Editing an antibody against a DUF2218 protein

The target is a DUF2218 domain-containing protein from Alphaproteobacteria: MTITATVPTTSASRYLQQLCKHWSHKFEVRFDTDRGDIAFPMGAIHMEAQPDALIVSLEPSPEADVGRFKQVVADHLDRFAFREAPLSFDWQ

The starting antibody Fv, with VH and VL each numbered sequentially: VH: QVQLVQSGAEVKKPGSSVKVSCKASGYTFTKGFINWVRQAPGQGLEYLGIIDPKRGKTNYNEKFKGRVTITADKSTSTAYMELSSLRSEDTAVYYCARDPKGGGGGFLPLDVWGQGTMVTVSS VL: DVVMTQSPLSLPVTLGQPASISCRSSQSLVESNGDTSLYWFQQRPGQSPRRLIYQVSNRDSGVPDRFSGSGSGTDFTLKISRVEAEDVGVYYCMQDWDVHLTFGQGTKLEIK

Modelled complex:
Amino acid sequence: MTITATVPTTSASRYLQQLCKHWSHKFEVRFDTDRGDIAFPMGAIHMEAQPDALIVSLEPSPEADVGRFKQVVADHLDRFAFREAPLSFDWQ
Amino acid sequence: QVQLVQSGAEVKKPGSSVKVSCKASGYTFTKGFINWVRQAPGQGLEYLGIIDPKRGKTNYNEKFKGRVTITADKSTSTAYMELSSLRSEDTAVYYCARDPKGGGGGFLPLDVWGQGTMVTVSS
Amino acid sequence: DVVMTQSPLSLPVTLGQPASISCRSSQSLVESNGDTSLYWFQQRPGQSPRRLIYQVSNRDSGVPDRFSGSGSGTDFTLKISRVEAEDVGVYYCMQDWDVHLTFGQGTKLEIK
Repeated sequence: MTITATVPTTSASRYLQQLCKHWSHKFEVRFDTDRGDIAFPMGAIHMEAQPDALIVSLEPSPEADVGRFKQVVADHLDRFAFREAPLSFDWQ
Repeated sequence: QVQLVQSGAEVKKPGSSVKVSCKASGYTFTKGFINWVRQAPGQGLEYLGIIDPKRGKTNYNEKFKGRVTITADKSTSTAYMELSSLRSEDTAVYYCARDPKGGGGGFLPLDVWGQGTMVTVSS
Repeated sequence: DVVMTQSPLSLPVTLGQPASISCRSSQSLVESNGDTSLYWFQQRPGQSPRRLIYQVSNRDSGVPDRFSGSGSGTDFTLKISRVEAEDVGVYYCMQDWDVHLTFGQGTKLEIK
């Protein structure tokens, strides 16, 4: 099951790259300026950078605590987005 | 007119601490970030960190993590930077500088600078 | 950290002649909306730094039009079309792509 947030920001590519770089030391990560994919322990993370939004999609593993998964991702992105935090995560 | 006025020069011994103040005027203090930057004699600019006075949140250059503390007092519109365990290489001019919050552009860092505070660390 | 590299570090210039300062970033500074997180600062002798140029090419208020910025991605240039005595000082490029702001080493402009 995929859970998606559209996060309003004009700096989506910056935050996508920062998160992917941060976790590339621990996990399998693939990214460029527009897209990122992270094999995170709680499930897959997919990101797409748009001019006015960062699209964040989660595919939780069967045993994952979905609430904690959302929180970990949002907290990391909020740290990278210091000057405009908190970011707005509308999880669907 | 936006202005940042810093405290006066300090002479410190190794192992001590220094606390530099930065008083803001001419804008709503909680509608701007305060950054701290230093410059050793004859050297370039080195970033220390930032505070959001409204939230009280900080972000520090990892080089200085554990030695630098940045605070803000909303009632006096004043930011502070404290550097502990001073060494001779900490001798520098310390600047505060503002990022305005909100508004169009959102990417206009360090638009106003304080006059600088010379901190000398010597025996 | 994003590393900013300037050249030259020392720039002696004849009064009235052009000057050019290069800055290179260790990664692209382009944002999703097409803006680029690159700035230029001037520090006159004995003074605090002053922002000259924001987002590559936009002059701050009160900056003479003889100053211009250009570049893209990772390669940027500050130009002074005709150097005046008041332009003596050190020029820094800076990025705010990261929360941890980083500056180039500085270029010292002198009149020879």

None of these antibodies was made or tested, so every structure and outcome is a prediction.

Q: What does VH I50V + VH T58F + VL S32M do to the starting design?

A: The mutant ranks far worse. In the baseline, VH Ile50 in CDR-H2 rests against target Phe82 and Arg83, VH Thr58 grazes Phe82, and VL Ser32 in CDR-L1 hydrogen-bonds to the target backbone at Ala12 and Ser13. The mutant cannot be placed reliably, so crowding by methionine is only a possibility.

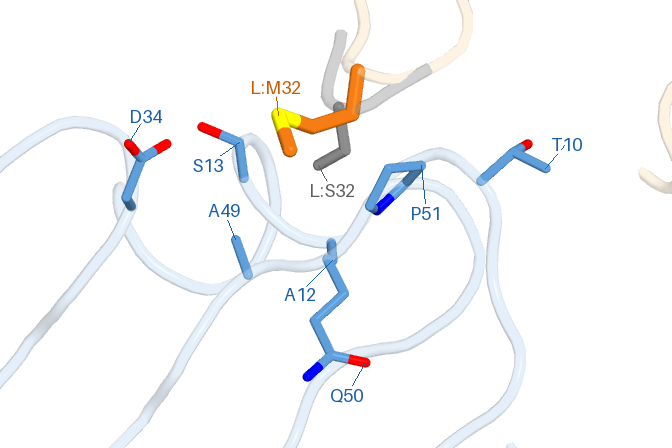
VL S32M, old side chain gray and new orange, with target Ala12, Ser13 and Pro51 in blue. Only one of the repeated predictions is pictured each time, with dashes for its possible hydrogen bonds; the text goes by what most predictions agree on, which may be fewer bonds.

Q: How does VL E31L + S32Y + W97H fare?

A: It ranks far worse, with no dependable binding arrangement. VL Glu31 hydrogen-bonds to target Ser11 and forms a salt bridge with Arg14, neither of which leucine's side chain can do. VL Trp97 in CDR-L3 covers target Arg14, Gln17 and Gln18, and histidine offers less surface. Any of the edits could be responsible.

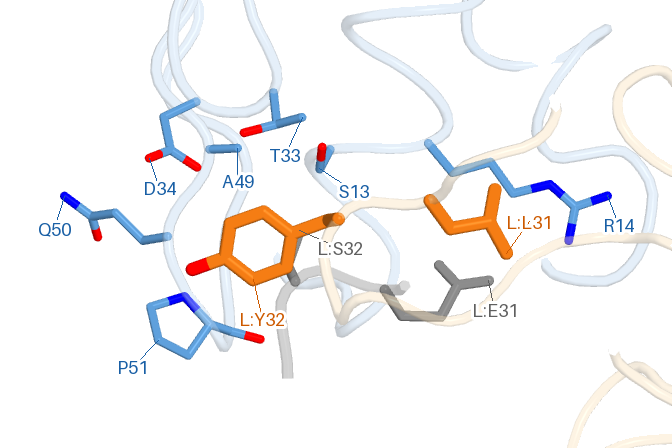
VL S32Y and E31L with target Ser13, Arg14 and Pro51.

Q: What about VL E31D + N33K + H100L?

A: The ranking hardly moves. The shorter VL Asp31 only brushes target Thr10 and Ser13, VL position 33 trades contact with target Thr10 for Pro51, and VL Ser32 loses its hydrogen bonds. VL position 100 has no lasting contact either way. The contacts do not explain why these losses are tolerated.

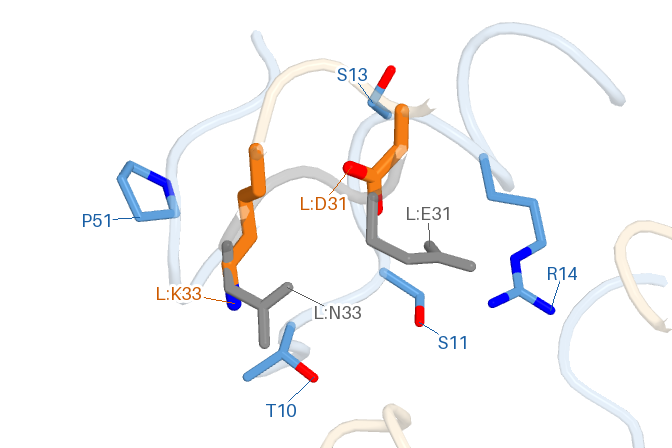
VL N33K and E31D with target Thr10, Arg14 and Pro51.

Q: Where does VH K57Y + VL E31D + VL N33M land?

A: It ranks far worse. The baseline's VH Lys57 lies against target Phe82 and its VL Asn33 against target Thr10, but the mutant has no trustworthy placement. Since the previous mutant tolerates VL E31D, suspicion falls on the other edits or the combination.

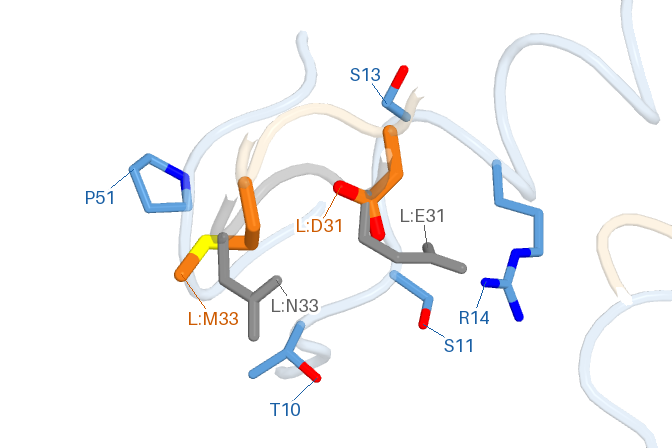
VL E31D and N33M with target Thr10, Ser11 and Arg14.

Q: What follows from VH D99E + VH F107L + VL V56L?

A: This mutant ranks about the same. In CDR-H3, the longer VH Glu99 keeps the salt bridge to target Arg83 and adds packing. Losing the VH Asn35 bond to Arg83 and the VH Asp52 contact with Phe82 may offset that. Neither leucine steadily reaches the target.

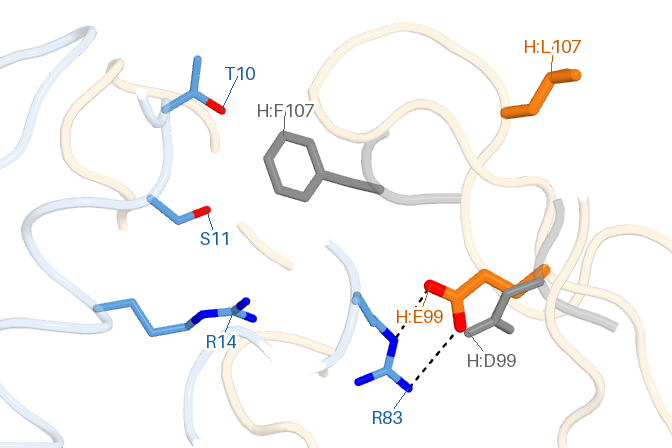
VH D99E and F107L with target Arg14 and Arg83.

Q: And VH I50V + VH T58M + VL N33W?

A: It ranks level with the baseline. The antibody sits differently, however: VL Trp33 meets a largely aromatic target patch including Trp23, Phe27 and Phe40, while both edited VH positions lose contact. This says little about their fit at the original site.

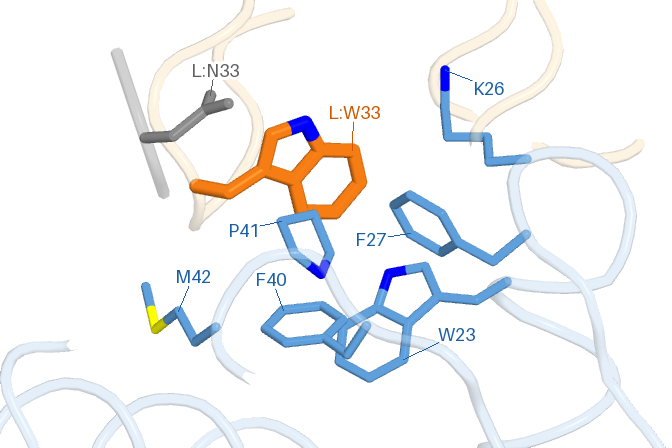
VL N33W with target Trp23, Phe27 and Phe40, the old binder overlaid on the new pose.

Q: How does VL E31D + D98E + L101H compare?

A: It ranks better and becomes the baseline. In CDR-L3, VL His101 hydrogen-bonds to target Arg83, which leucine only grazes, while VL Glu98 stays peripheral. VL Asp31 keeps the salt bridge to target Arg14. Elsewhere, VL Ser37 gains a hydrogen bond to Arg14 and VL Asp96 a salt bridge to Arg83. Added polar partners for both arginines plausibly help, though no edit is isolated.

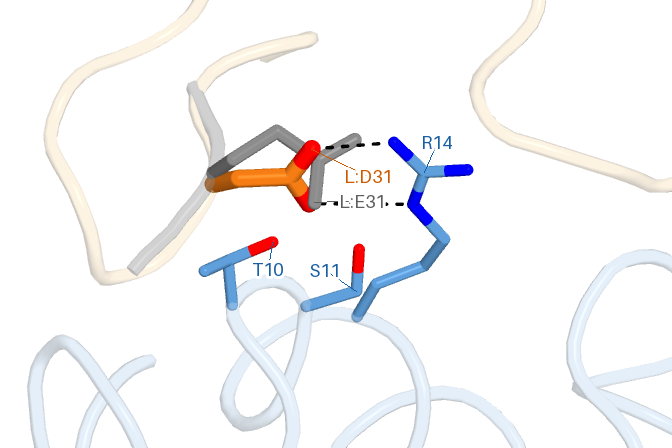
VL E31D with target Thr10, Ser11 and Arg14.

Q: What happens with VH D99E + VL N33K + VL T36S?

A: The mutant ranks better, and its edits carry forward. VH Glu99 again adds packing against target Arg83. VL Lys33 hydrogen-bonds to the target's Thr10 backbone, replacing asparagine's packing, while VL Ser36 stays off the interface. VH Arg55 and VL Val30 gain bonds to target Ala85 and Gln17, respectively. VH D99E and VL N33K each appear in earlier neutral mutants, so context probably matters.

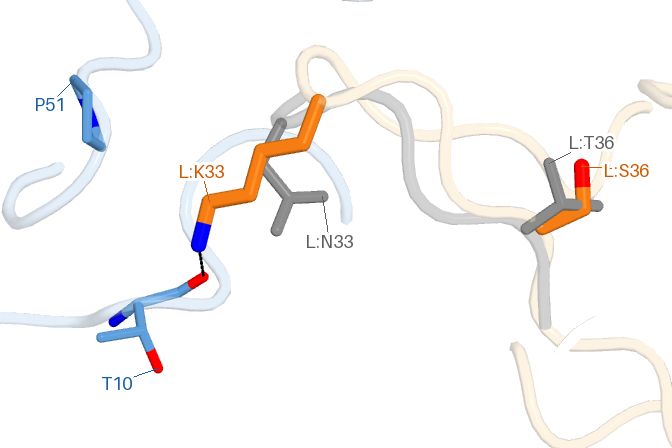
VL N33K and T36S with target Thr10 and Pro51, the old binder overlaid on the new pose.

Q: What does VL S32I + D96R + V99Y do?

A: It ranks far worse, and no credible complex emerges. In the baseline, VL Ser32 sits against target Thr33, VL Asp96 pairs with target Arg83, and VL Val99 touches target Phe82. The new arginine may repel Arg83, and the other, bulkier replacements may not fit.

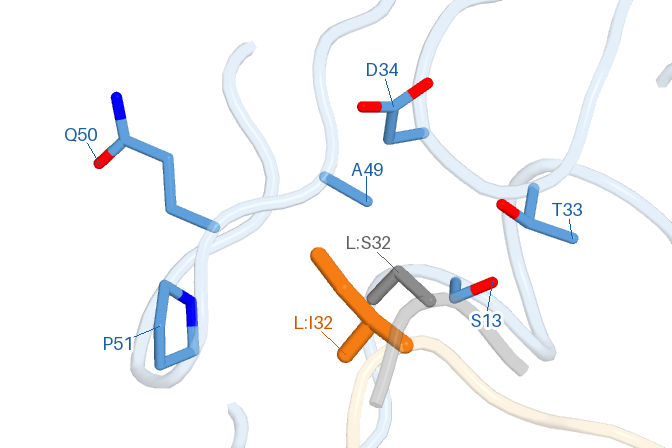
VL S32I with target Ser13, Thr33 and Pro51.

Q: How about VH G103P + VH F107N + VL H100L?

A: This one ranks better and is the new baseline. None of the old side chains holds the target, and VH Pro103 and VH Asn107 merely skim target Thr10 and Arg83. VL Val99 gains contact with target Phe80 and a backbone hydrogen bond to Arg83, while VL Asp96 loses its salt bridge. The benefit may be indirect, perhaps through loop shape, which proline restricts.

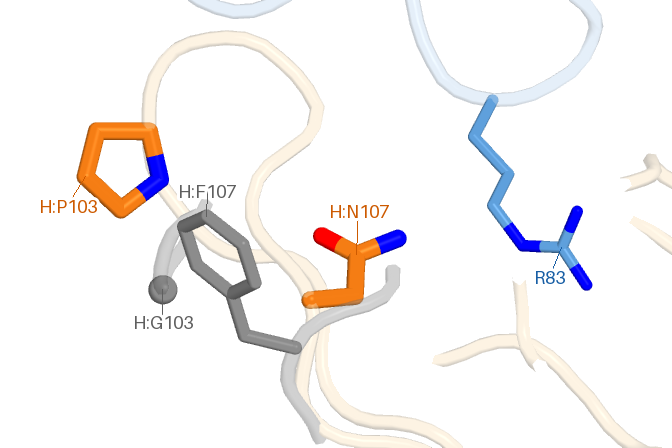
VH F107N and G103P with target Arg83, the old binder overlaid on the new pose.

Q: Where does VH G32S + VH G106N + VL S37G rank?

A: About level with the baseline. VH Asn106 adds hydrogen bonds to target Thr10 and Ser11, VL Gly37 gives up a faint contact with target Arg14, and VH Ser32 in CDR-H1 stays clear. Extra hydrogen bonds need not improve predicted binding.

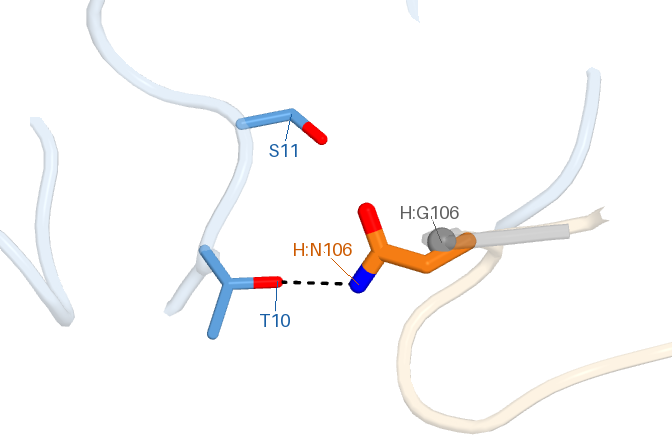
VH G106N with target Thr10 and Ser11.

Q: What comes of VH I50K + G104S + G105F?

A: The result ranks far worse and cannot be positioned with confidence. Lysine puts a charge where VH Ile50 meets the ring of target Phe82, a likely mismatch. VH Gly104 bonds through its backbone to target Thr10 and VH Gly105 lies near target Ser11, so side chains could also disturb this stretch of CDR-H3.

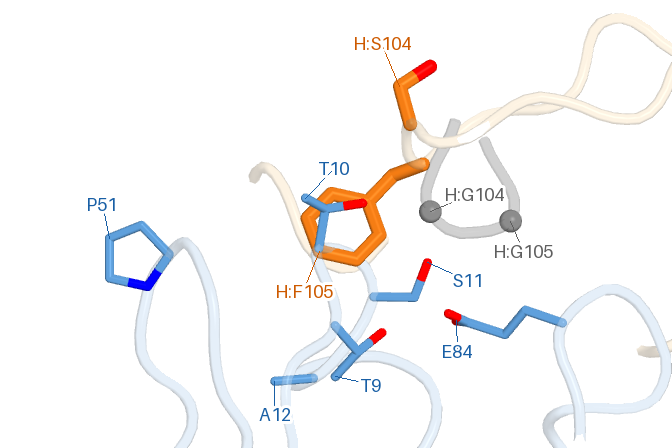
VH G105F and G104S with target Thr10, Ser11 and Glu84, the mutant overlaid on the earlier pose.

Q: How does VH R55K + VL V30D + VL K33R do?

A: It ranks worse. VH Arg55 in CDR-H2 bonds to the target backbone at Phe82 and Ala85, whereas lysine, lacking arginine's forked tip, holds only Ala85. VL Arg33 loses the bond to target Thr10, while VL Asp30 retains the backbone bond to target Gln17. The losses together may explain the drop.

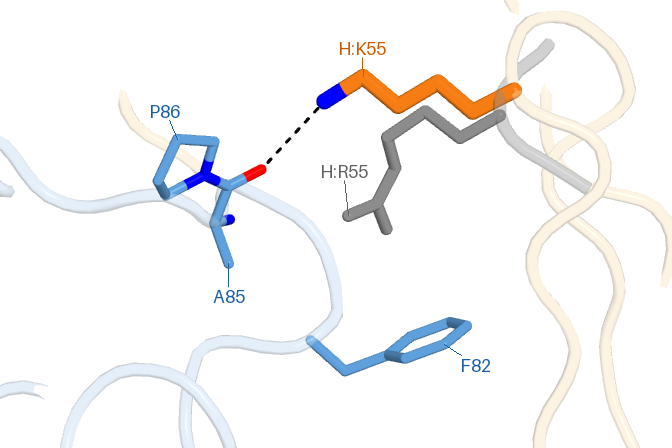
VH R55K with target Phe82, Ala85 and Pro86.

Q: And VH G32S + VH L108I + VL D35N?

A: The ranking is essentially unchanged. None of these loop positions steadily contacts the target before or after, and new bonds from VL Lys33 to target Pro51 and VL Trp97 to target Arg14 bring no evident advantage.

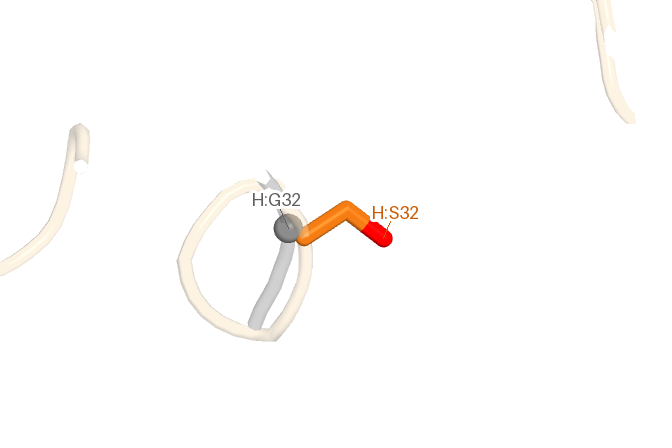
VH G32S, with no target residue near enough to draw.

Q: What is the effect of VH R55K + VH N107S + VL K33R?

A: It ranks about the same. VH Lys55 again loses the bond to target Phe82, so that loss alone seems tolerable. This time VL Arg33 keeps the bond to target Thr10, and VH Ser107 brushes target Arg83 as asparagine does.

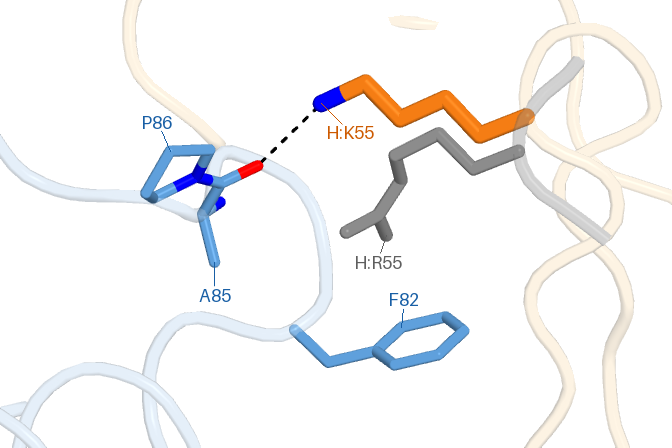
VH R55K beside target Phe82, Ala85 and Pro86.

Q: How does VH F33D + VH N107Q + VL S32H turn out?

A: It ranks far worse. VH Phe33 in CDR-H1 lies against target Phe82 and Arg83, which the small, charged aspartate scarcely reaches. VH Gln107 loses touch with the target, and VL His32 contacts target Ser13 and Thr33 without the former hydrogen bond. Lost aromatic packing is a plausible cause, though histidine's bulk may contribute.

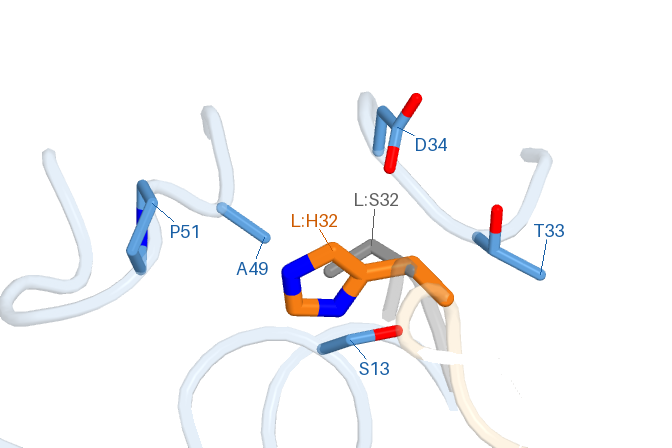
VL S32H with target Ser13, Thr33 and Pro51.

Q: What about VH P103A + VH G104L + VL S37D?

A: This mutant ranks far worse. The contacts do not explain it: VH Leu104 adds packing along target Pro8 to Thr10, VL Asp37 gains a salt bridge to target Arg14, and VH Ala103 still skims Thr10. Replacing proline and glycine might upset the shape of CDR-H3.

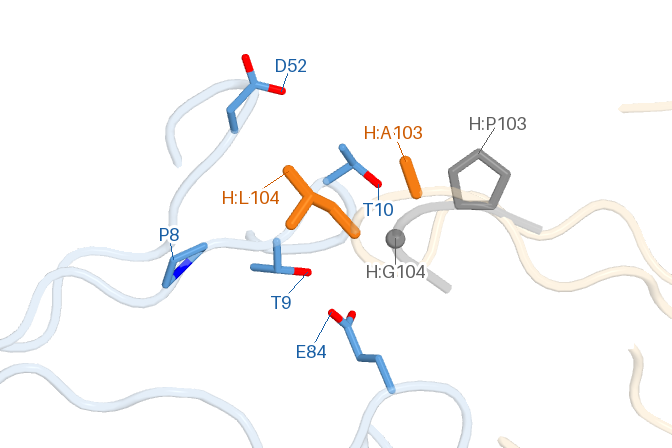
VH G104L and P103A with target Pro8, Thr9 and Thr10.

Q: Where does VH R55K + VL V30D + VL H101F fall?

A: It ranks alongside the baseline. VL Phe101 replaces histidine's hydrogen bond to target Arg83 with packing, suggesting either ring can serve. VH Lys55 again holds only target Ala85, and VL Asp30 preserves the backbone bond to target Gln17.

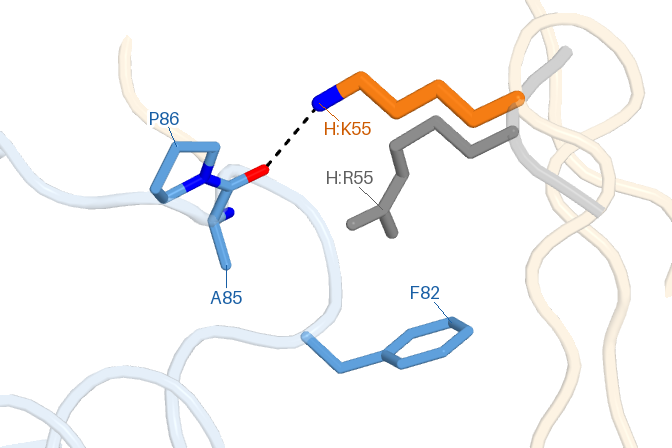
VH R55K near target Phe82, Ala85 and Pro86.

The best design carries VH D99E + G103P + F107N and VL E31D + N33K + T36S + D98E + H100L + L101H. It ranks far better than the start and has a confidently predicted interface: VH: QVQLVQSGAEVKKPGSSVKVSCKASGYTFTKGFINWVRQAPGQGLEYLGIIDPKRGKTNYNEKFKGRVTITADKSTSTAYMELSSLRSEDTAVYYCAREPKGPGGGNLPLDVWGQGTMVTVSS VL: DVVMTQSPLSLPVTLGQPASISCRSSQSLVDSKGDSSLYWFQQRPGQSPRRLIYQVSNRDSGVPDRFSGSGSGTDFTLKISRVEAEDVGVYYCMQDWEVLHTFGQGTKLEIK

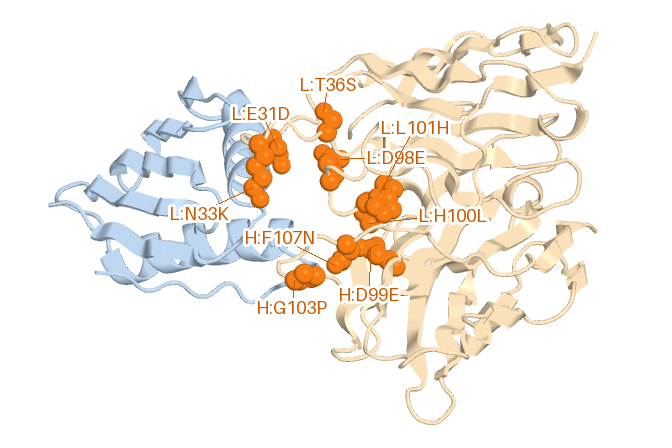
The final complex, target pale blue and binder pale orange, with side chains changed from the start as orange spheres.

The predictions favor a binder that surrounds target Phe82 and Arg83. Phe82 suits the nonpolar surfaces of VH Phe33, VH Ile50 and VL Val99, flanked by VH Lys57 and VH Asn59, with VH Arg55 bonding to the target backbone. Arg83 suits an acid at VH 99 and a ring at VL 101.

Along target Thr10 to Gln18, the predictions favor a hydrogen-bond donor such as lysine at VL 33, tryptophan's broad face at VL 97, and backbone bonds from VH Gly104, VL Val30 and VL Asp96.

They disfavor enlarging VL Ser32 or VH Gly104, placing charge at VH 33 or VH 50, and reversing the charge at VL 96. Every mutant with such an edit ranks far worse, although each carries other edits too, so these cautions remain inferences.